# Side-chain changes at the interface with a DUF5625 domain-containing protein

The target is a DUF5625 domain-containing protein from Morganellaceae, and its sequence here may be one domain of the whole: MSHSGQSVEFNFELSKRKAGDYQFALLLDKGNDYEEMKRRLDLFGDINKDGIVTPISLQIVKDGTIFFDEKINAGGLGWGQSFDYEGRRINMAVRNIKILELPPGRYSAVITTLENVPAFNGIESFVELTYFNPKI

The starting design is a 70-residue minibinder, and it serves as the first parent: MTFKFDDDDDDLIVVLNYDDDGNTEIIFIFDDDDDDDDDLVTITALSNAKLVGESADPDTGSFTVAFLLN

Folding the sequences together gives this model.
């Protein structure tokens, strides 16, 4: 992700049993080459360092009404994650955007990049939604 | 088209549907042999959003979905 105006839009519906804590996160491909991975991790930061910040718009509409609409200067990393995608394993760094408690309802979410980040040129990026069921 | 992923205990079914407009619908069904219609999550990616990965844990009911940022 290196350009402003890149976006993801998706809808979801939450039942009473799936209401709870949801994380919206940015996934950043670490690459498969050791030296490139080291270079990218310096760009991304870690749990204590923001690295190069990525301004993100997160807009969430619930049942036709704006539920959340903020600009977030996303930075740093949490734990890594991997997917199998198009016959290859992608190792990703997870960067938090926002964790929100979502009640039951019908949702639409739009995540949009807000400025150019030339240092991230050629780095594949993804948006992730994760439900955490802490069982309380 | 419907694709089902299943394991040994039938607690989780993942349904992937592809509509004519290129949208992807992902349905997580967290259910066992009991009838409980509150365990359904439907996620529809709109327009050019491309599903890259999904996972779910039937023991906790947690799940994740990821889309290509383009």
């Amino acid at each position: 992700m290196s350009h402003s105006g890149q976006s993801v839009e998706f809808n979801f519906e939450l039942s009473k049993r799936k209401a709870g804590d949801y994380q919206f996160a940015l996934l950043l491909d670490k690459g498969n080459d050791y030296e490139e991975m080291k270079r990218r991790l310096d760009l991304f930061g870690d749990i204590n360092k923001d690295g190069i910040v990525t301004p993100i718009s997160l807009q969430i509409v619930k049942d036709g009404t704006i539920f959340f609409d903020e600009k977030i200067n996303a930075g740093g990393l949490g734990w890594g994650q991997s997917f199998d995608y198009e016959g290859r394993r992608i190792n990703m760094a997870v960067r938090n955007i926002k964790i929100l408690e979502l009640p039951p309802g019908r949702y639409s979410a739009v995540i949009t990049t807000l400025e150019n980040v030339p240092a991230f040129n050629g780095i594949e990026s993804f948006v992730e939604l994760t439900y955490f069921n802490p069982k309380i | 088209m419907t694709f089902k992923f299943d394991d040994d205990d039938d607690d989780l079914i993942v349904v992937l549907n592809y509509d004519d407009d290129g949208n992807t619908e992902i349905i997580f069904i967290f259910d066992d042999d009991d009838d409980d219609d509150d365990d359904l999550v439907t996620i529809t990616a709109l327009s050019n959003a491309k599903l890259v990965g999904e996972s779910a844990d039937p023991d906790t009911g947690s799940f994740t979905v990821a889309f290509l940022l383009n």

Every structure and every binding outcome described here is computed; none has been measured in a laboratory.

## The end of strand 5

The first variant carries a single change, L69F. Leu69 lies near the end of the binder's strand 5, where its side chain rests against target residues Met1, Gln6, Ser7, Val8, Ser125 and Phe126, while its backbone pairs with that of Ser125. Predicted binding is reduced, and the parent stays as it is. Phe69 keeps all of these contacts and adds Leu26, Ile111, Thr113 and Val127 of the target. The contacts therefore do not explain the loss; a bulky ring may simply fit less comfortably here than Leu.

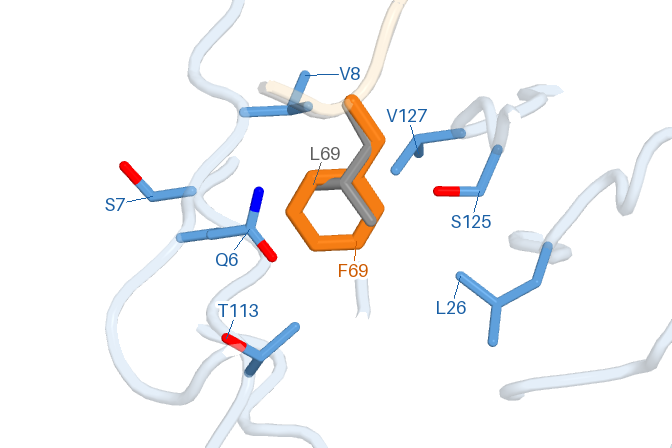
Close-up of L69F, with the old side chain in gray, the new one in orange and target residues including Gln6, Val8, Leu26 and Val127 in blue. Here and below, any dashes link polar atoms that lie close in one sampled model; the text follows the consensus of the predictions, so the two can differ.

The next variant is T42K/N70L. Thr42, in strand 3, pairs through its backbone with target Glu13, and Asn70, the last residue, only grazes Gln6 and Ser7. Predicted binding is unchanged, so neither change is carried forward. Lys42 makes slight contact with target Asn11, Phe12 and Glu13 but loses the backbone pairing, and Leu70 just reaches Gln6. Elsewhere, binder Asp39 gains a salt bridge with target Lys18, which may help to offset the lost pairing.

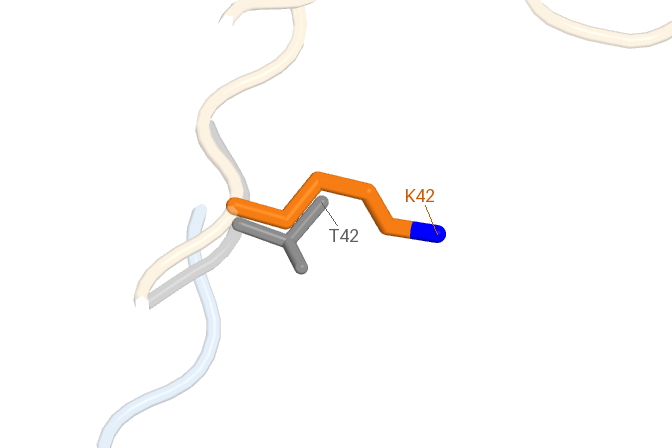
Close-up of T42K, where no target residue is close enough to be drawn.

## Across strands 3, 4 and 5

D38E/A45G/V65F changes three places at once. Asp38, in the acidic loop before strand 3, has no steady contact with the target; Ala45, in strand 3, lightly meets Glu9 and Phe10; Val65, in mid-strand 5, pairs by backbone with target Leu129. This variant is predicted to bind much worse than the parent, which is kept. The model no longer places the binder reliably, so there are no new contacts to interpret. Phe is much larger than Val and may disturb strand 5, but the three changes cannot be separated.

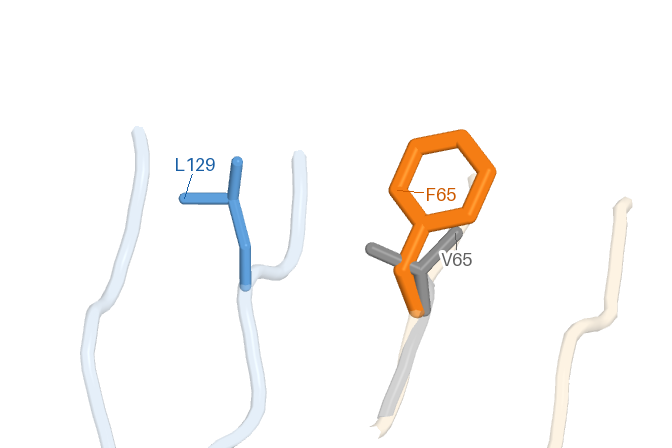
Close-up of V65F, with target Leu129 drawn.

V52N is a single change in strand 4, where Val52 lies against the target's Tyr85 and Phe126. The variant is predicted to bind worse, and Val52 stays. Asn52 still touches both aromatic residues, and several contacts appear elsewhere, among them a salt bridge between binder Asp39 and target Lys18. The likely reason is polarity: an amide gains less than a hydrophobic side chain from lying against aromatic rings.

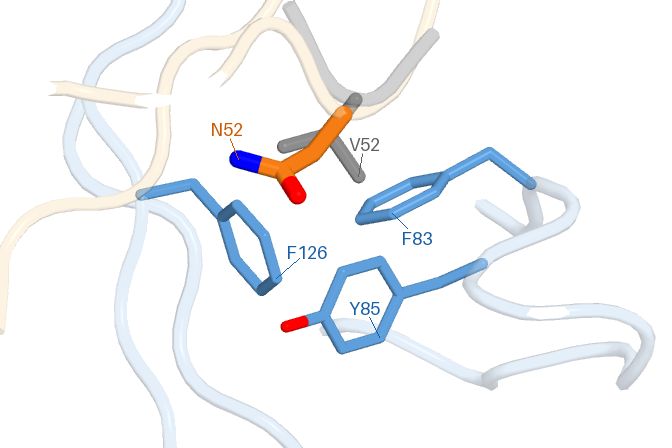
Close-up of V52N, with target Phe83, Tyr85 and Phe126 drawn.

L40F/S62Q/L69D returns to Leu69 and its broad set of contacts. It also alters Leu40, at the start of strand 3, which lightly meets target Glu13 and Ser15, and Ser62, in strand 5, whose side chain hydrogen-bonds to the backbone of Tyr131 and Asn133. Predicted binding is unchanged, and the parent remains. Phe40 rests more fully on Glu13 and Ser15 and gains backbone hydrogen bonds to Ser15. Gln62 covers Phe132 and Asn133 while keeping its bond to the Asn133 backbone. Asp69 is left with Gln6 alone, losing the backbone pairing with Ser125. Gains at positions 40 and 62 may compensate for the small, charged Asp69, though the variant cannot show this.

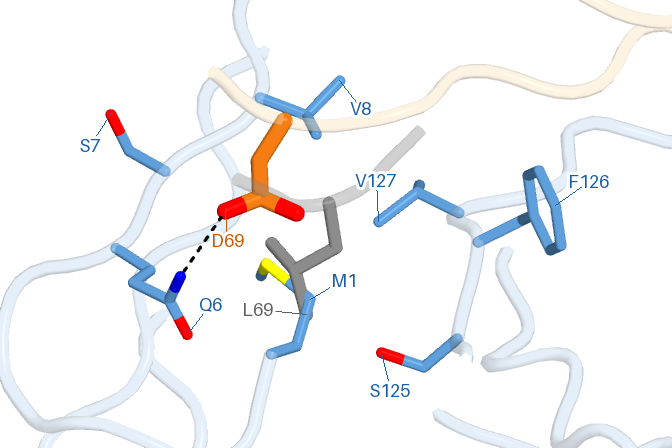
Close-up of L69D, with target residues including Met1, Gln6, Val8, Phe126 and Val127 drawn.

## Strand 2 and the middle of strand 5

In E25V, the changed residue sits in strand 2, and Glu25 has no steady contact with the target. Predicted binding is improved, and E25V joins the parent. Val25 does not touch the target either. Around it, binder Asp39 trades its salt bridge with target Arg17 for one with Lys18 and gains a hydrogen bond to Ser15, while binder Leu46 now reaches Phe10. How a change at position 25 would lead to these shifts is not clear from the contacts.

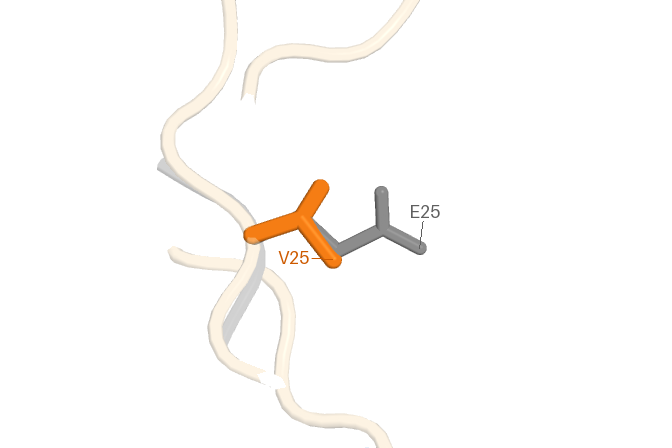
Close-up of E25V, where no target residue is close enough to be drawn.

A49S/A66I pairs a loop position with one in strand 5. Ala49, between strands 3 and 4, makes light contact with target Val8 and Glu9; Ala66 lies against Phe83. The variant is predicted to bind better than the E25V parent, and both changes are carried forward. Ser49 now hydrogen-bonds through its side chain to the backbone of Glu9, and Ile66 covers Leu27, Phe83, Phe126 and Glu128. A larger hydrophobic side chain beside Leu and Phe residues is a plausible source of the gain, but Ser49 may share in it.

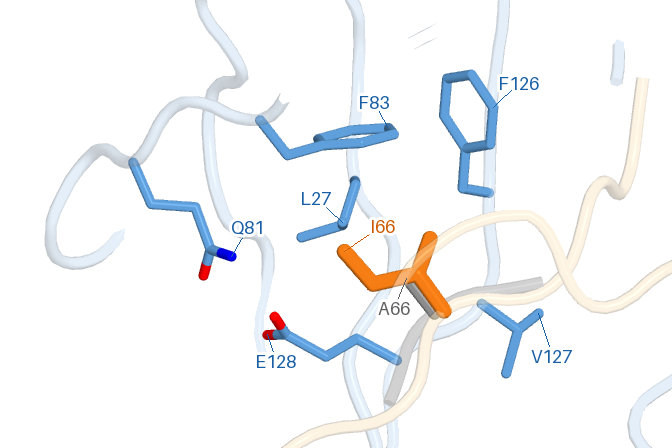
Close-up of A66I, with target residues including Leu27, Phe83, Phe126 and Glu128 drawn.

## The acidic loop and strand 3

D37W/V65E changes Asp37, in the acidic loop, whose backbone hydrogen-bonds to target Arg17, and again Val65, paired by backbone with Leu129. Predicted binding is strongly reduced, and the parent is unaltered. The model gives no dependable placement of the binder, so the new side chains' contacts are unknown. Trp37 removes a negative charge near a basic residue, and Glu65 puts a charge where Val had been; either could contribute.

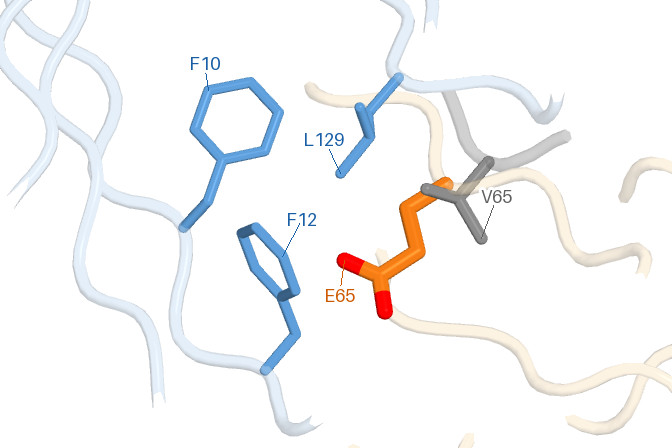
Close-up of V65E, with target Phe10, Phe12 and Leu129 drawn.

L46K/S49T alters the loop after strand 3. Leu46 pairs by backbone with target Glu9 and covers Glu9, Phe10 and Asn11, while the Ser49 side chain hydrogen-bonds to the Glu9 backbone. The model predicts no change in binding, and the parent keeps Leu46 and Ser49. Lys46 retains the backbone pairing but touches only Glu9; Thr49 keeps its hydrogen bond and also rests on Val8 and Glu9. The retained bonds to Glu9 probably matter more here than the contacts Leu46 gives up.

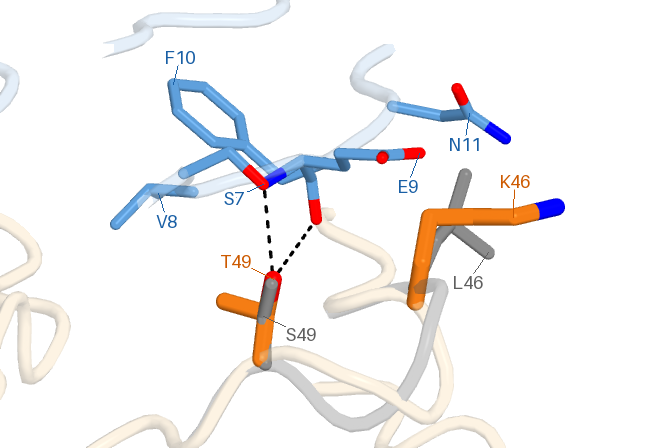
Close-up of L46K/S49T, with target Ser7, Val8, Glu9, Phe10 and Asn11 drawn.

D37L/T44L/F67L touches the acidic loop and two strands. Asp37 again offers its backbone bond to target Arg17, Thr44 in strand 3 pairs by backbone with Asn11, and Phe67 in strand 5 covers Val8 and Phe10 while pairing with Val127. This variant is predicted to bind much worse, and none of its changes is kept. Leu37 loses steady contact with the target. Leu44 keeps its pairing and adds Phe12, and Leu67 keeps every listed contact of Phe67. Nearby, binder Leu46 loses its backbone bond to Glu9. The loss of an acidic side chain near Arg17 may play a part, but the blame cannot be assigned.

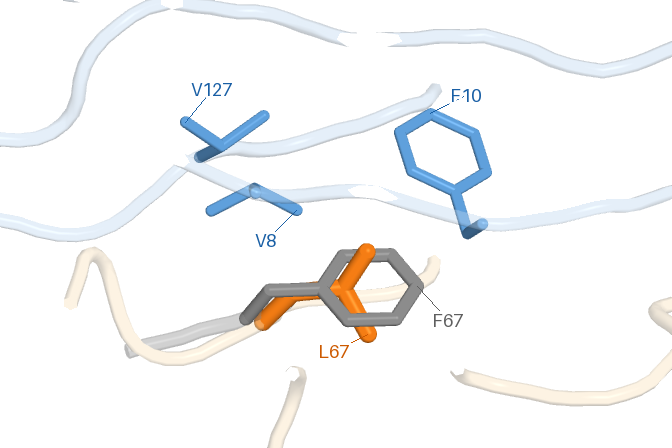
Close-up of F67L, with target Val8, Phe10 and Val127 drawn.

L40E/A45E/F63M places two acids in strand 3, where Leu40 lightly touches target Glu13 and Ala45 lightly touches Glu9 and Phe10. The third change is in strand 5, where Phe63 lies on Tyr22 and Tyr131 and pairs by backbone with Tyr131. Predicted binding falls sharply, and the parent is retained. No trustworthy placement emerges, so contacts cannot be compared. New acids close to the target's Glu13 and Glu9 would be expected to repel them, although the loss of Phe63 may matter as much.

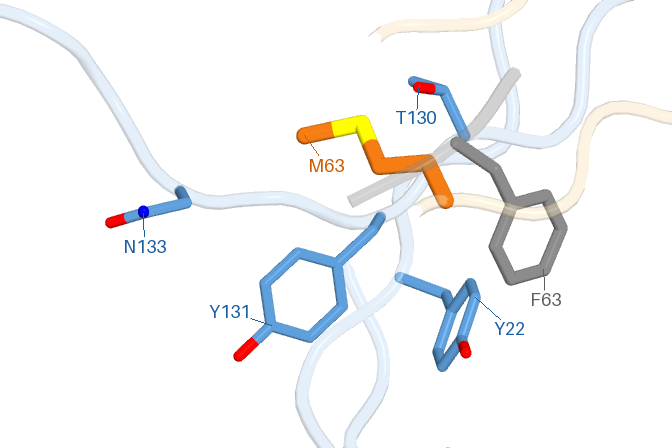
Close-up of F63M, with target Tyr22, Thr130, Tyr131 and Asn133 drawn.

## The loop before strand 5, and Phe63

T60S is a single change in the loop leading into strand 5, where the backbone of Thr60 hydrogen-bonds to target Asn133. Predicted binding is unchanged, and Thr60 remains in the parent. Ser60 makes the same backbone bond and also touches Ile136. Since the two side chains are both small and carry a hydroxyl, a similar result is unsurprising.

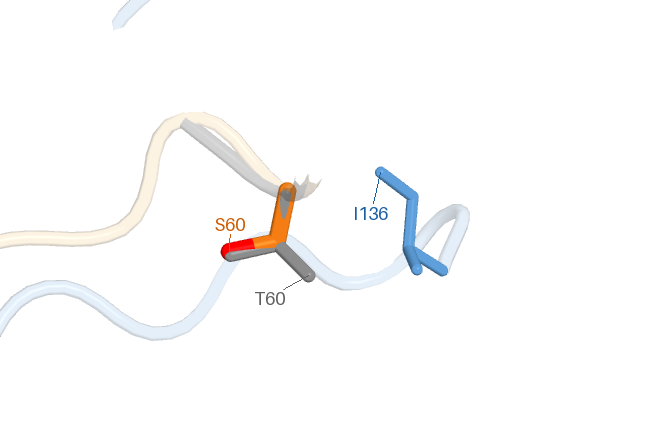
Close-up of T60S, with target Ile136 drawn.

D32N/I43V combines a loop residue, Asp32, which lightly meets target Arg17, with Ile43 in strand 3, which rests on Phe10. The variant is predicted to bind about as well as the parent, which is not replaced. Asn32 hydrogen-bonds to Arg17, and Val43 has only slight contact with Phe10, Asn11 and Phe12. Both are modest substitutions, one keeping polarity and the other keeping a branched hydrophobic side chain, which may be why little shifts.

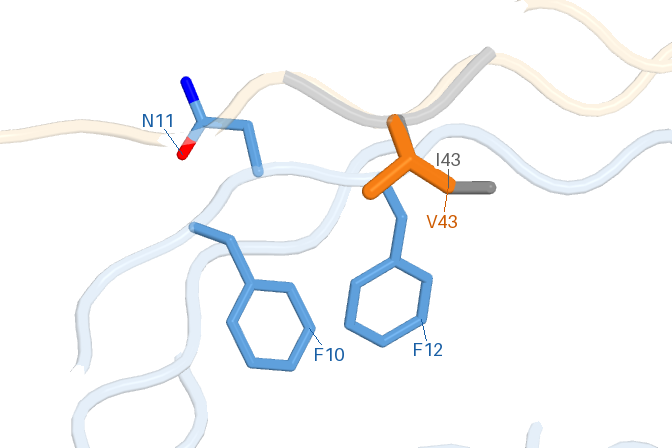
Close-up of I43V, with target Phe10, Asn11 and Phe12 drawn.

S49F/F63L/N70Y changes Ser49, with its side-chain bond to the Glu9 backbone; Phe63, on target Tyr22 and Tyr131; and Asn70, whose backbone now bonds with Met1, Gln6 and Ser125. A large drop in binding is predicted, and the parent stands. Phe49 covers Ser7, Val8 and Glu9 but has no polar group with which to keep the hydrogen bond. Leu63 keeps Tyr131 and loses Tyr22, while Tyr70 reaches His3 and keeps only the Ser125 pairing. Leu lacks the aromatic ring that Phe sets against the two tyrosines, a possible cause among three.

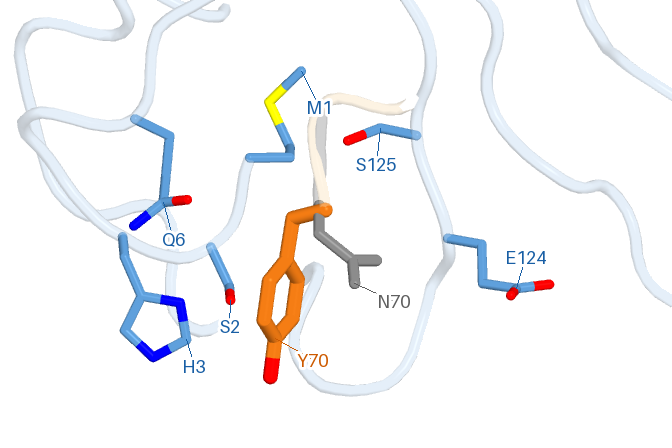
Close-up of N70Y, with target residues including Met1, His3, Gln6 and Ser125 drawn.

F63E/N70D changes the same two strand 5 positions, with Phe63 on the tyrosines and Asn70 held by its backbone bonds. This variant, too, is predicted to bind much worse, and neither change enters the parent. The binder's placement is too uncertain for new contacts to be read. A charged Glu is a poor substitute for an aromatic side chain between tyrosines, which probably contributes, though Asp70 is not excluded.

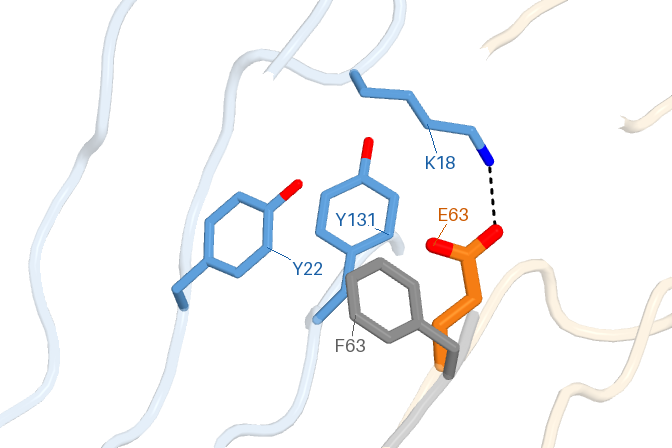
Close-up of F63E, with target Lys18, Tyr22 and Tyr131 drawn.

## Strand 3, its loop and both ends of strand 5

V41N/T44S/N70H alters Val41, which lies against target Lys18; Thr44, paired by backbone with Asn11; and Asn70, bonded by backbone to Met1, Gln6 and Ser125. Predicted binding is strongly reduced, leaving the parent in place. Asn41 still touches Lys18 and Ser44 still pairs with Asn11, but His70 keeps only Ser125. Binder Gly61 also loses its backbone bond to Lys18. Fewer hydrogen bonds at the two ends of strand 5 may account for part of the drop.

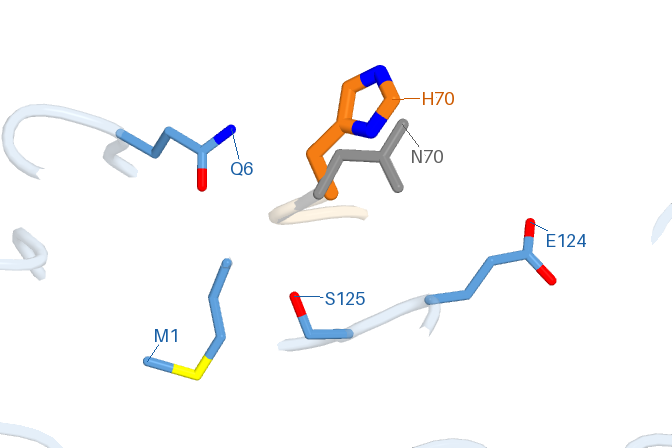
Close-up of N70H, with target Met1, Gln6, Glu124 and Ser125 drawn.

L46G tests the loop residue alone, removing the whole side chain that covers target Glu9, Phe10 and Asn11. Predicted binding is unchanged, and Leu46 stays in the parent. Gly46 keeps the backbone pairing with Glu9, and binder Asp32 and Asp35 gain salt bridges with Arg17. The backbone bond, perhaps helped by the new salt bridges, seems to make up for the missing side chain.

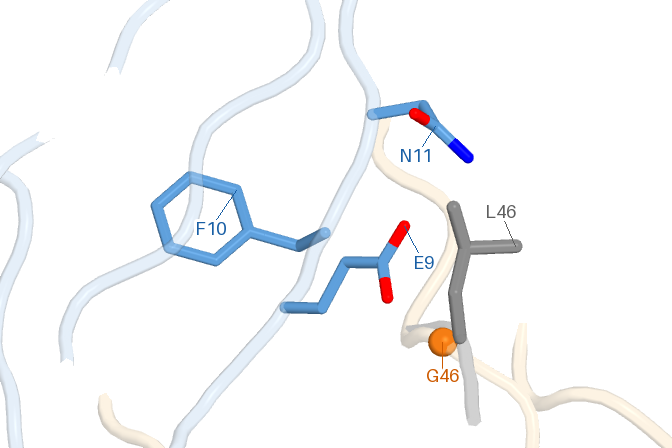
Close-up of L46G, with target Glu9, Phe10 and Asn11 drawn.

L69A also stands alone. In the current parent, Leu69 covers target Met1, Gln6, Ser7, Val8, Ser125, Phe126 and Val127. The variant is predicted to bind worse, and Leu69 is kept. Ala69 retains the backbone pairing with Ser125 but touches only Met1 and Phe126. The short side chain probably leaves too much of this hydrophobic surface uncovered.

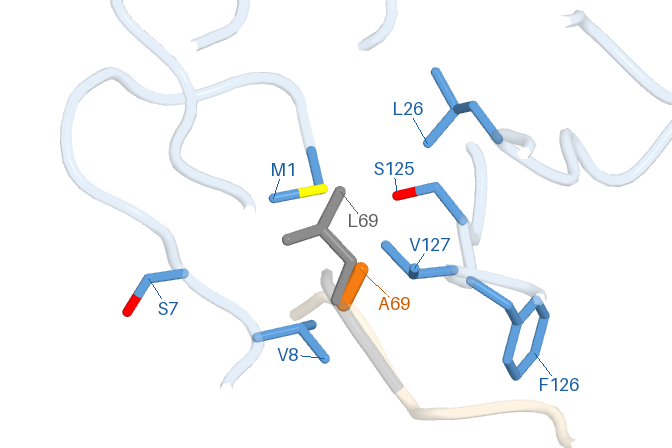
Close-up of L69A, with target residues including Met1, Val8, Leu26, Phe126 and Val127 drawn.

S47N/G61K/S62E changes three polar or small residues. Ser47, in the loop after strand 3, hydrogen-bonds to target Glu9; Gly61 bonds by backbone to Lys18; and the Ser62 side chain bonds to the backbone of Tyr131 and Asn133. Predicted binding is improved, and all three changes are carried forward. Asn47 rests on Glu9 without the hydrogen bond, and Lys61 keeps its backbone bond. Glu62 covers Tyr131 and Asn133 and keeps the bond to the Asn133 backbone. The longer side chain at position 62 may help by covering more of the target, but the three effects are not separated.

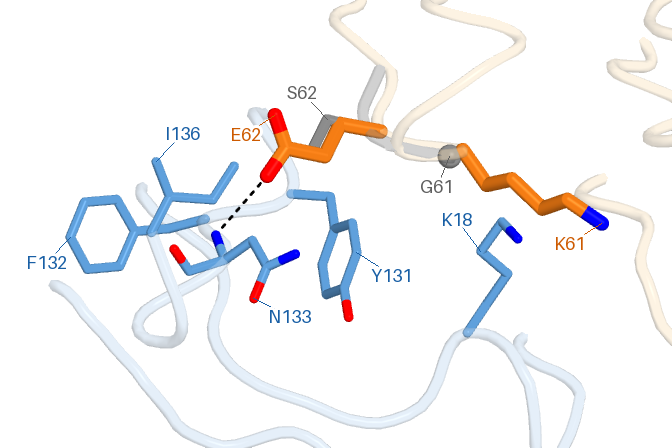
Close-up of S62E/G61K, with target Lys18, Tyr131, Phe132, Asn133 and Ile136 drawn.

## The assembled interface

The best design is this last variant, which carries E25V, S47N, A49S, G61K, S62E and A66I. It is predicted to bind much better than the starting design: MTFKFDDDDDDLIVVLNYDDDGNTVIIFIFDDDDDDDDDLVTITALNNSKLVGESADPDTKEFTVIFLLN

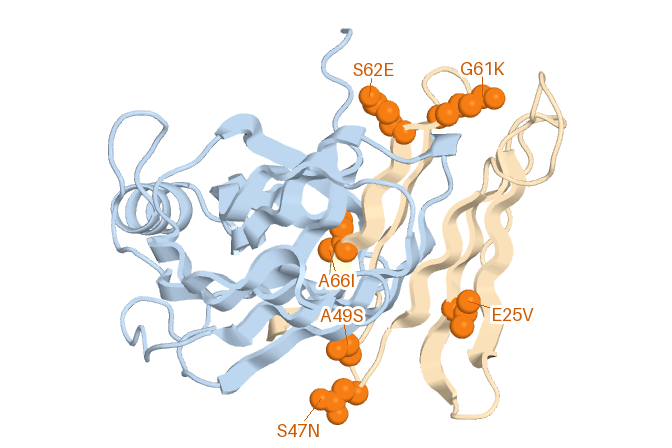
The whole final complex, with the target in pale blue, the binder in pale orange and the side chains that differ from the start shown as orange spheres.

## What this target wants from a binder

The predictions favor a binder whose strand 5 pairs closely with the target's strand from Ser125 to Tyr131 and sets hydrophobic side chains along it. Leu69 has the firmest support: Phe and Ala each reduce predicted binding alone, although Asp is tolerated in company with two other changes. Val52 should stay hydrophobic against Tyr85 and Phe126, since Asn alone is worse. Ile66 suits the surface around Leu27, Phe83 and Phe126, with the caveat that it arrives together with Ser49.

Phe63, beside Tyr22 and Tyr131, and Val65, opposite Leu129, are best left alone. Every replacement tried there accompanies a large predicted loss, but always alongside other changes.

Near target Glu9, backbone pairing at position 46 appears to matter more than the side chain, as even Gly is tolerated. Position 49 favors a small side chain with a hydroxyl, and bulky Phe is a risk. New acids near Glu9 and Glu13 are also best avoided. Facing Arg17 and Lys18, the acidic loop offers useful charge, especially at Asp39; replacing Asp37 with Trp or Leu appears only in much weaker variants.

Longer polar side chains at positions 61 and 62 are favored as part of a group. Val25 helps by itself without touching the target, a reminder that interface contacts do not account for every predicted gain.